Q: What is the target?

A: It is a response regulator from Streptomyces, or possibly one domain of it.

Q: Here is the target sequence: MTAPLVPPAVPGGPLRVLICDDNTMLRTALGDVIEAQPDLVLAGSAADAAEAIRLATVERPHVVVLDVRFPGGGPYTAEQILRAVPGARVLAFSAYGDQGPRSEMAAVGVAGYLVKGITNAQLLAEVRALGAQAFRAT

And here is the starting design, a 72-residue minibinder: FNFERYKKAEELLEALREELRRYVAQGTREALADFRTSLIAMLYRAKRKGNREAIKGLRQALREVRAEIARQ

Predicted complex (target, then binder):
Amino acid sequence: MTAPLVPPAVPGGPLRVLICDDNTMLRTALGDVIEAQPDLVLAGSAADAAEAIRLATVERPHVVVLDVRFPGGGPYTAEQILRAVPGARVLAFSAYGDQGPRSEMAAVGVAGYLVKGITNAQLLAEVRALGAQAFRAT
Amino acid sequence: FNFERYKKAEELLEALREELRRYVAQGTREALADFRTSLIAMLYRAKRKGNREAIKGLRQALREVRAEIARQ
């Protein structure tokens, strides 16, 4: 049995969140919401798939909030992140509620799917729920 | 965008209307959804800071983007 290269977050420490969306205004505004929560921390933000995968690998976030229409491909980005950081949880955050995009994201192992336009309370609740599952032996 | 640069709701709202015009010009549902989400997040921050003028301007801008989405 080998020890993890990066130890999991200790209970009671902040949940580490990565935001992936090419919209700068949205990334900044959501980052500010995350940073305002005492139990959350912004581990980084990314505008494209290459940046997202690098940041996820280095920062090992509990939760990745990922735009489905992300440059480089939302499903591809989610798949690569989960390959590199199997303990992370990906939350799709999409302008689209259609079953097609939901099915594509589910197929690559995305843990949740929210439609843009929801309240910050609803977003934060899902981030916290998925974060509680991150890096857990099951 | 930094809503705190504006001291009066009417000045903030005009700046937000300029942004709305840019998002409308993109011509996609994704663009308007992103702008609406950004406004929802900014309004959260304005409320926590007790910035009454920003709350007023952001609420009105949010009403306007929702009306634009409804026309889609």

Where do they meet?

A: The target offers a helical surface from Met25 to Ala36, bordered by loops carrying Asn23, Tyr96, Lys116 and Gly117. The binder covers it mainly with its second helix. All structures and binding changes here are computed predictions, not measurements.

Q: Would leaving out the binder mutation p.Tyr23Asp mean missing a better binder?

A: No, predicted binding declines. Tyr23, in the binder's first helix, hydrogen-bonds to target Asn23. The shorter aspartate makes no lasting contact, probably because it cannot reach. The starting design remains the incumbent.

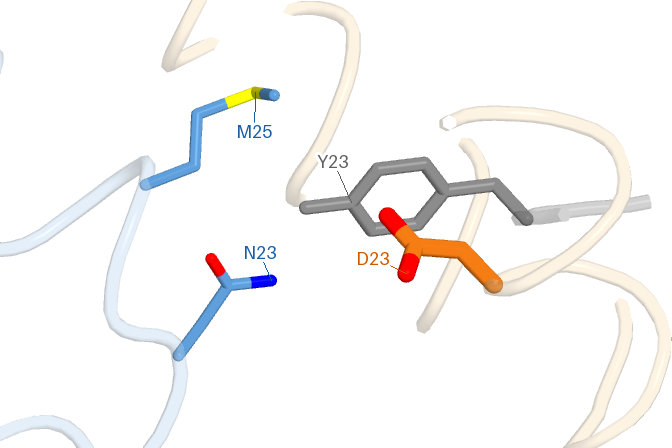
Binder mutation p.Tyr23Asp, with the old side chain gray, the new one orange, and target Asn23 and Met25 blue. These views use one predicted model apiece and draw its polar contacts as dashes; the text follows the consensus of the predictions, so the two can differ.

Q: If we swap in p.Ile40Val, does the binder hold on any differently?

A: Yes, its predicted hold is far weaker. Ile40, in the binder's second helix, rests against target Gly117. Valine keeps the backbone hydrogen bond to target Asn120 but loses that packing, and binder Thr37 loses its bond to the Gly117 backbone. Glycine has no side chain, so reaching it may require isoleucine's extra carbon.

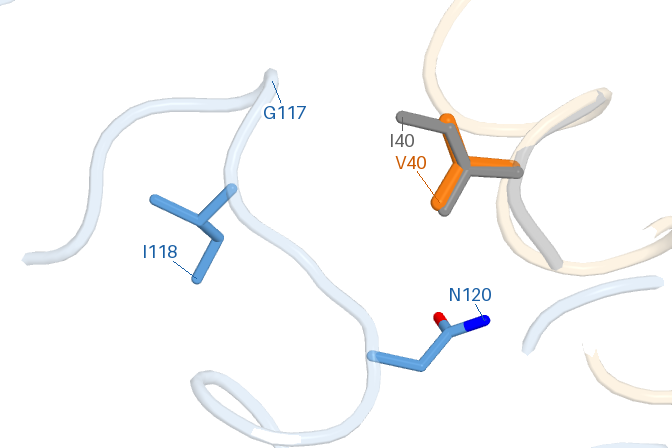
Mutation p.Ile40Val beside target Gly117, Ile118 and Asn120.

Q: Tell me plainly whether p.Ala41Ile helps or harms binding.

A: It harms predicted binding greatly. Ala41, in the binder's second helix, sits against target Ala29, and with isoleucine the binder cannot be placed reliably. Facing alanines let helices approach closely, which probably leaves no room for a branched side chain.

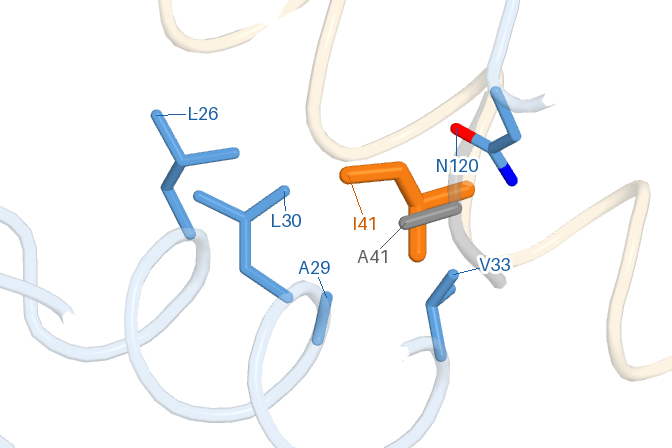
Mutation p.Ala41Ile among target Leu26, Ala29, Leu30, Val33 and Asn120.

Q: In your opinion, does p.Glu4Asp push affinity up or down?

A: Up, in the prediction, making this candidate the incumbent. Position 4 lies in the binder's opening loop, where neither acid keeps contact with the target. Binder Glu30 gains packing against target Arg69, but that also happens with the weaker p.Tyr23Asp, so the contacts don't explain the gain.

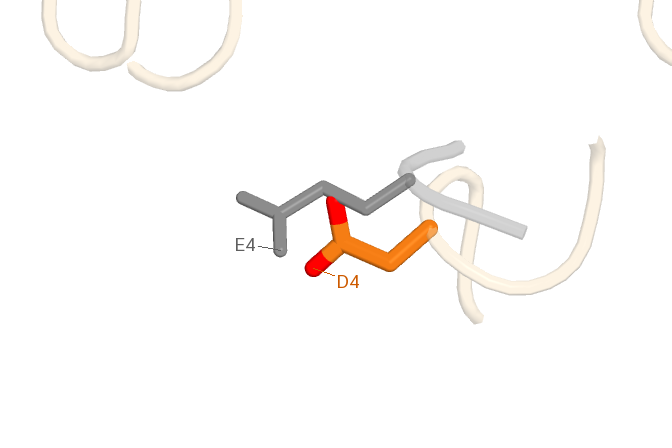
Mutation p.Glu4Asp, with no target residue near enough to draw.

Q: Imagine the incumbent with only p.Thr37Ser added. How would its affinity compare?

A: It is predicted to be much lower. Thr37, in the binder's second helix, nestles against target Leu26 and Phe93 and hydrogen-bonds to the backbone of target Gly117. Serine yields no dependable bound arrangement. It retains the hydroxyl, which suggests that threonine's methyl group matters against those hydrophobic residues.

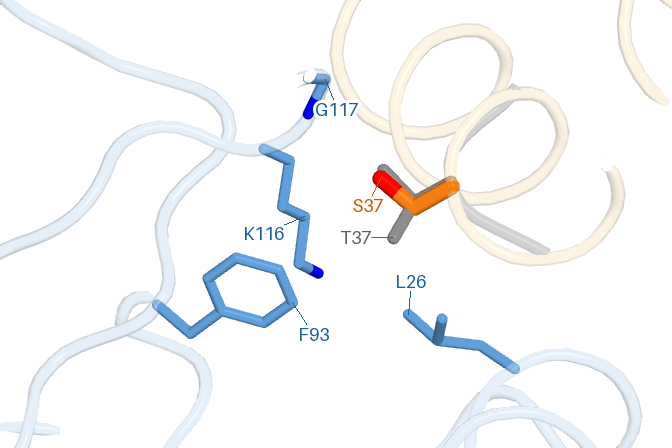
Mutation p.Thr37Ser laid onto the earlier pose, with target Leu26, Phe93, Lys116 and Gly117.

Q: Would dropping p.Ala41Ser from the panel cost us a better binder?

A: No, predicted binding falls sharply. Where binder Ala41 meets target Ala29, serine leaves the whole placement uncertain. Serine is small, so bulk alone is an unlikely cause. Its hydroxyl may be costly to bury in this nonpolar spot.

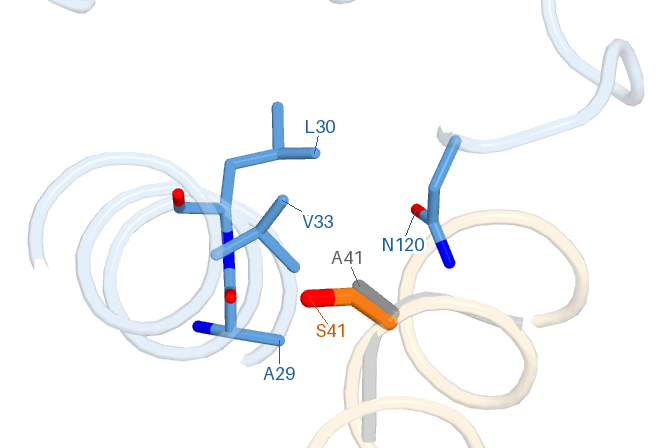
Mutation p.Ala41Ser laid onto the earlier pose, with target Ala29, Leu30, Val33 and Asn120.

Q: Does p.Tyr44Glu change the binder's grip?

A: Yes, the modelled grip loosens. In the incumbent's second helix, Tyr44 lies over target Val33 and Ala36 and hydrogen-bonds to target Gln37. Glutamate instead touches and bonds to target Asn120, which apparently doesn't compensate for losing the ring and its hydroxyl.

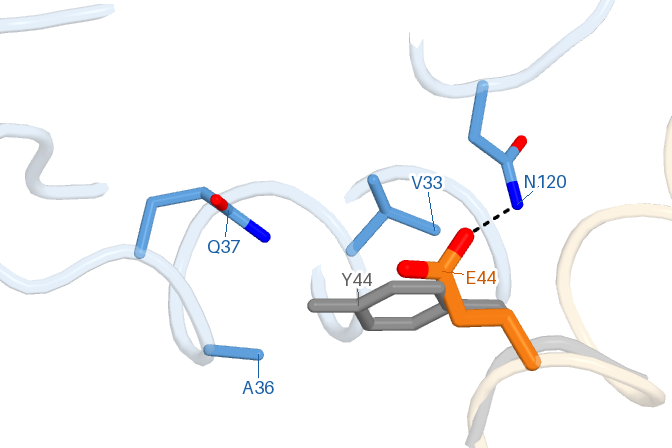
Mutation p.Tyr44Glu near target Val33, Ala36, Gln37 and Asn120.

Q: Does p.Arg36Glu help or harm?

A: It helps predicted binding, and joins p.Glu4Asp in the incumbent. Arg36, in the binder's second helix, hydrogen-bonds to the backbone of target Lys116, whereas glutamate only grazes target Gly117. Losing a bond doesn't explain an improvement. Possibly a negative charge suits the neighborhood of that lysine better, though no new salt bridge appears there.

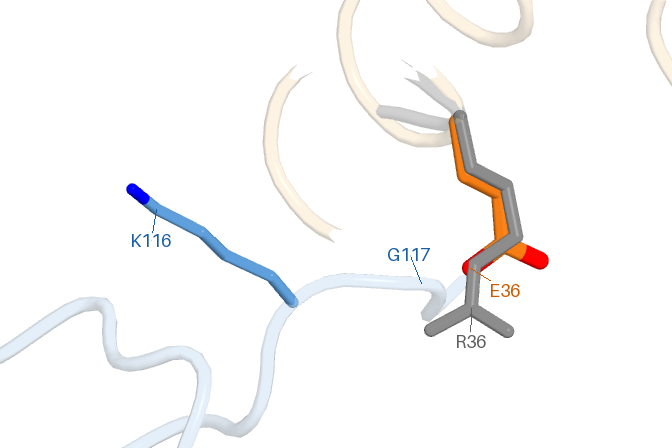
Mutation p.Arg36Glu beside target Lys116 and Gly117.

Q: On this new incumbent, which way does p.Thr37Ser move affinity?

A: Far down again, by prediction. Serine touches target Asn23 in place of Leu26, Phe93 and Gly117, and the binder shifts. Some new contacts form, but binder Phe1 and Glu19 leave target Met25, and binder Tyr23 loses its bond to target Asn23. Threonine seems to keep the helix in register.

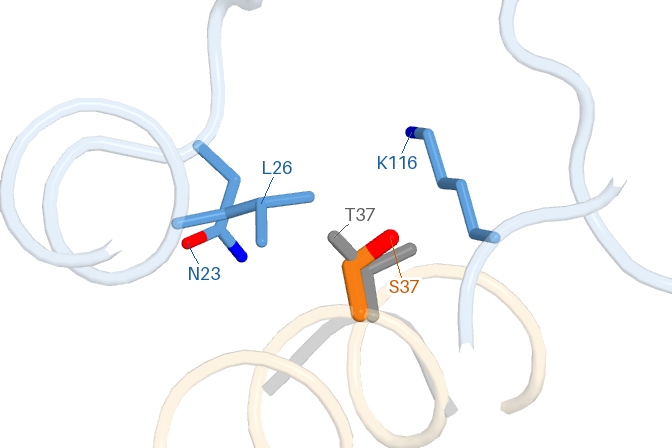
Mutation p.Thr37Ser with the old binder laid onto the new pose, near target Asn23, Leu26 and Lys116.

Q: Suppose a candidate differs from the incumbent only by p.Ala41Val. How does it compare?

A: Its expected affinity is far lower. Binder Ala41 now touches target Ala29 and Leu30, and valine gives no trustworthy docking. Even this modest hydrophobic enlargement appears too much for the space.

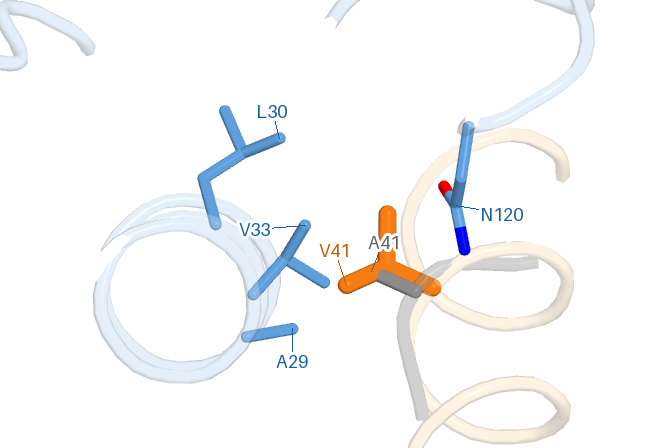
Mutation p.Ala41Val among target Ala29, Leu30, Val33 and Asn120.

Q: If I skip p.Phe3Ile, do I miss a better binder?

A: No, it is predicted to bind about the same, so the incumbent stays. Neither side chain at this binder loop position settles against the target. Elsewhere, binder Glu30 loses its hydrogen bond to target Tyr96 and nears the similarly charged target Asp67, with little apparent cost.

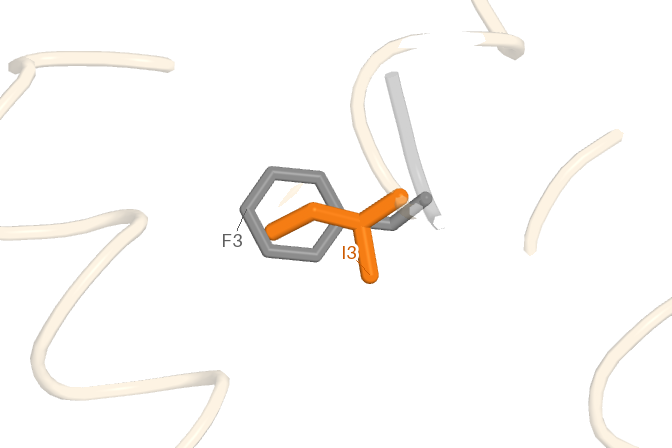
Mutation p.Phe3Ile, with no target residue close enough to show.

Q: With p.Glu10Asp swapped in, is the hold any different?

A: Not really, in the prediction, and the mutation isn't kept. Position 10, in the binder's first helix, has no persistent target contact with either residue, and the charge is unchanged.

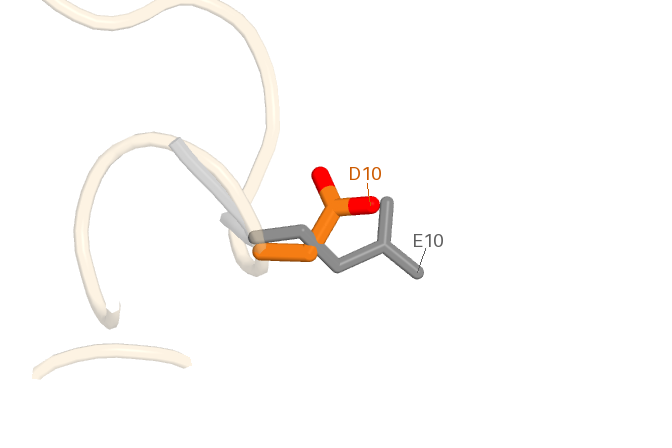
Mutation p.Glu10Asp, with no target residue within drawing range.

Q: Plainly, is p.Ile40Asn a help or a harm?

A: A harm to predicted binding. Like valine, asparagine keeps the backbone bond to target Asn120, while both the packing on target Gly117 and binder Thr37's bond to that glycine disappear. A shorter residue and a polar one thus lose the same contacts, suggesting that isoleucine's nonpolar reach steadies this region.

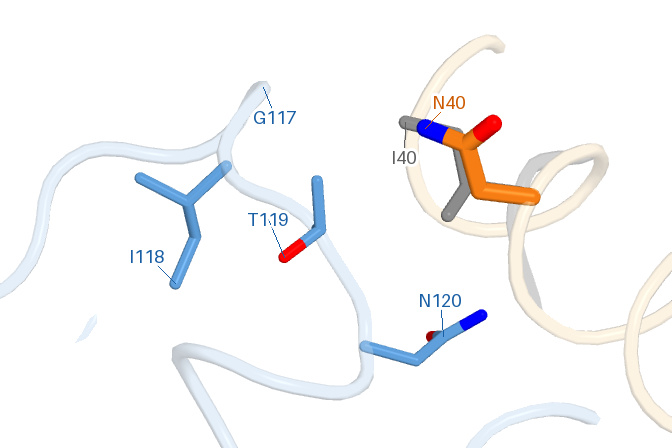
Mutation p.Ile40Asn beside target Gly117, Ile118, Thr119 and Asn120.

Q: What's your view of p.Asp34Glu: affinity up or down?

A: Computed affinity goes steeply down. Asp34, in the binder's second helix, forms a salt bridge with target Lys116, close to target Asp21 and Asp22. Glutamate keeps the bridge and adds a hydrogen bond to target Asn23, but also approaches target Asp67. Repulsion or crowding in this acidic pocket may outweigh the added contacts.

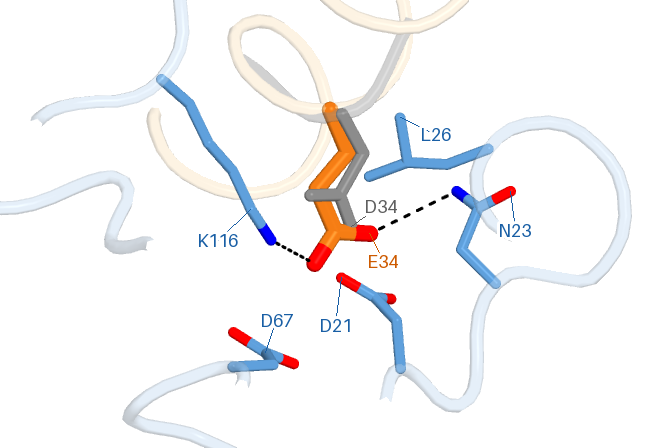
Mutation p.Asp34Glu among target Asp21, Asn23, Leu26, Asp67 and Lys116.

Q: Picture the incumbent carrying p.Tyr44Trp. How would affinity compare?

A: It is predicted to be lower. Binder Tyr44 here touches target Val33 and Asn120 and bonds to target Gln37. Tryptophan covers target Val33 and Ala36 without that bond, and binder Glu30 loses its salt bridge to target Arg69 and hydrogen bond to target Tyr96. Both replacements at position 44 forfeit the Gln37 bond, so tyrosine's pairing of ring and hydroxyl probably matters.

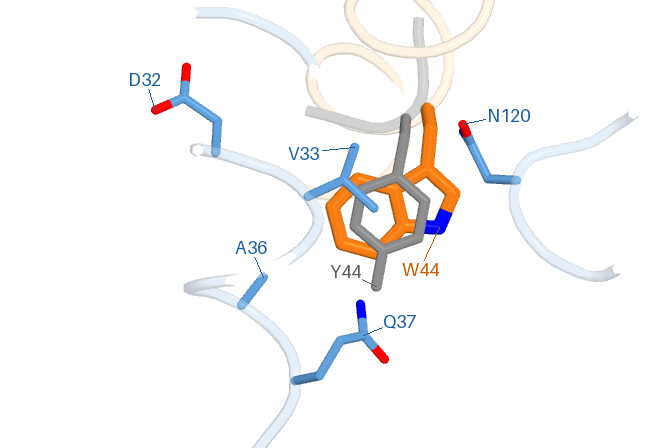
Mutation p.Tyr44Trp near target Asp32, Val33, Ala36, Gln37 and Asn120.

Q: Would setting p.Phe1Ile aside mean overlooking a better binder?

A: No, predicted binding drops greatly. Phe1, at the binder's tip, leans on target Met25, and isoleucine leaves no convincing complex. Aromatic rings pair well with methionine's sulfur, which may be what is missed, though the uncertain structure cannot confirm it.

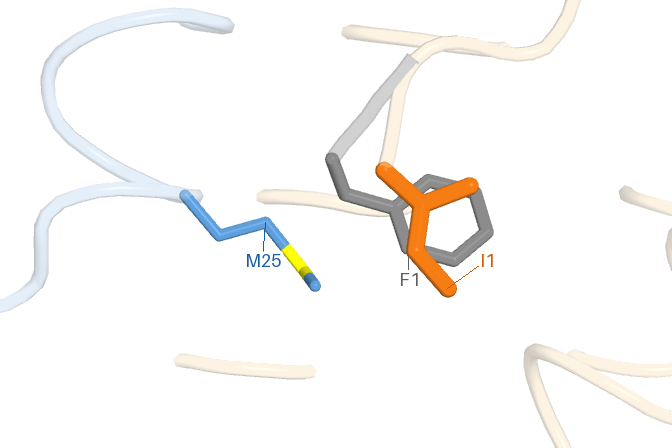
Mutation p.Phe1Ile laid onto the earlier pose, with target Met25.

Q: Does swapping in p.Arg29Tyr alter the hold?

A: Not really; modelled binding is similar, and the incumbent stands. Arg29, early in the binder's second helix, touches target Tyr96, while tyrosine touches neighboring Ala95. It looks like an even trade at the edge of the site.

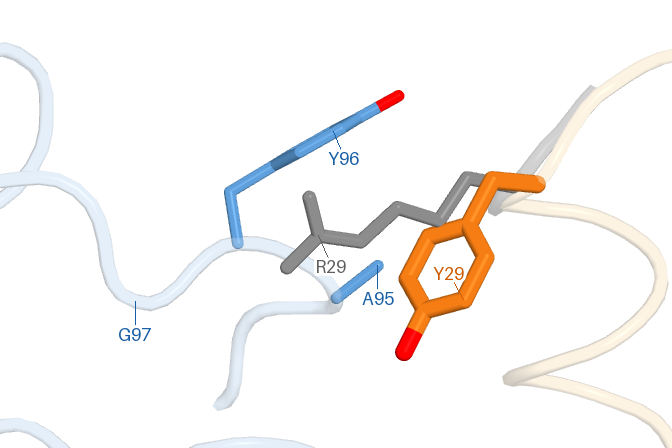
Mutation p.Arg29Tyr beside target Ala95, Tyr96 and Gly97.

Q: Which design comes out best overall?

A: The one carrying p.Glu4Asp + p.Arg36Glu, with a confidently modelled interface and far better predicted binding than the start. Its sequence is: FNFDRYKKAEELLEALREELRRYVAQGTREALADFETSLIAMLYRAKRKGNREAIKGLRQALREVRAEIARQ

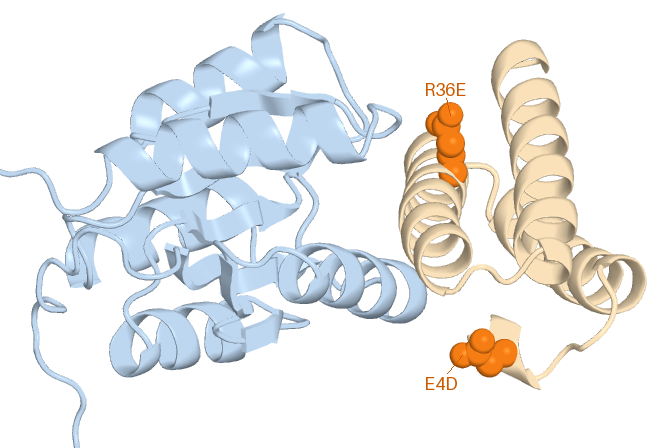
The final complex, with the target pale blue, the binder pale orange, and the side chains changed by p.Glu4Asp + p.Arg36Glu as orange spheres.

Q: So what does this target want from a binder?

A: The predictions favor a closely fitted second helix. That means a short acid at binder position 34 for target Lys116, threonine at 37 for target Leu26, Phe93 and Gly117, isoleucine at 40 to reach that glycine, alanine at 41 against target Ala29, and tyrosine at 44 for target Val33 and Gln37. Outside that helix, they favor binder Phe1 on target Met25 and binder Tyr23 bonded to target Asn23. They also prefer Asp4 and Glu36 in the binder, for reasons the contacts leave unclear.

They disfavor added bulk or polarity at binder position 41, trimming 37 or 40, making 40 polar, lengthening the acid at 34, and giving up the original aromatic residues at 1, 23 and 44.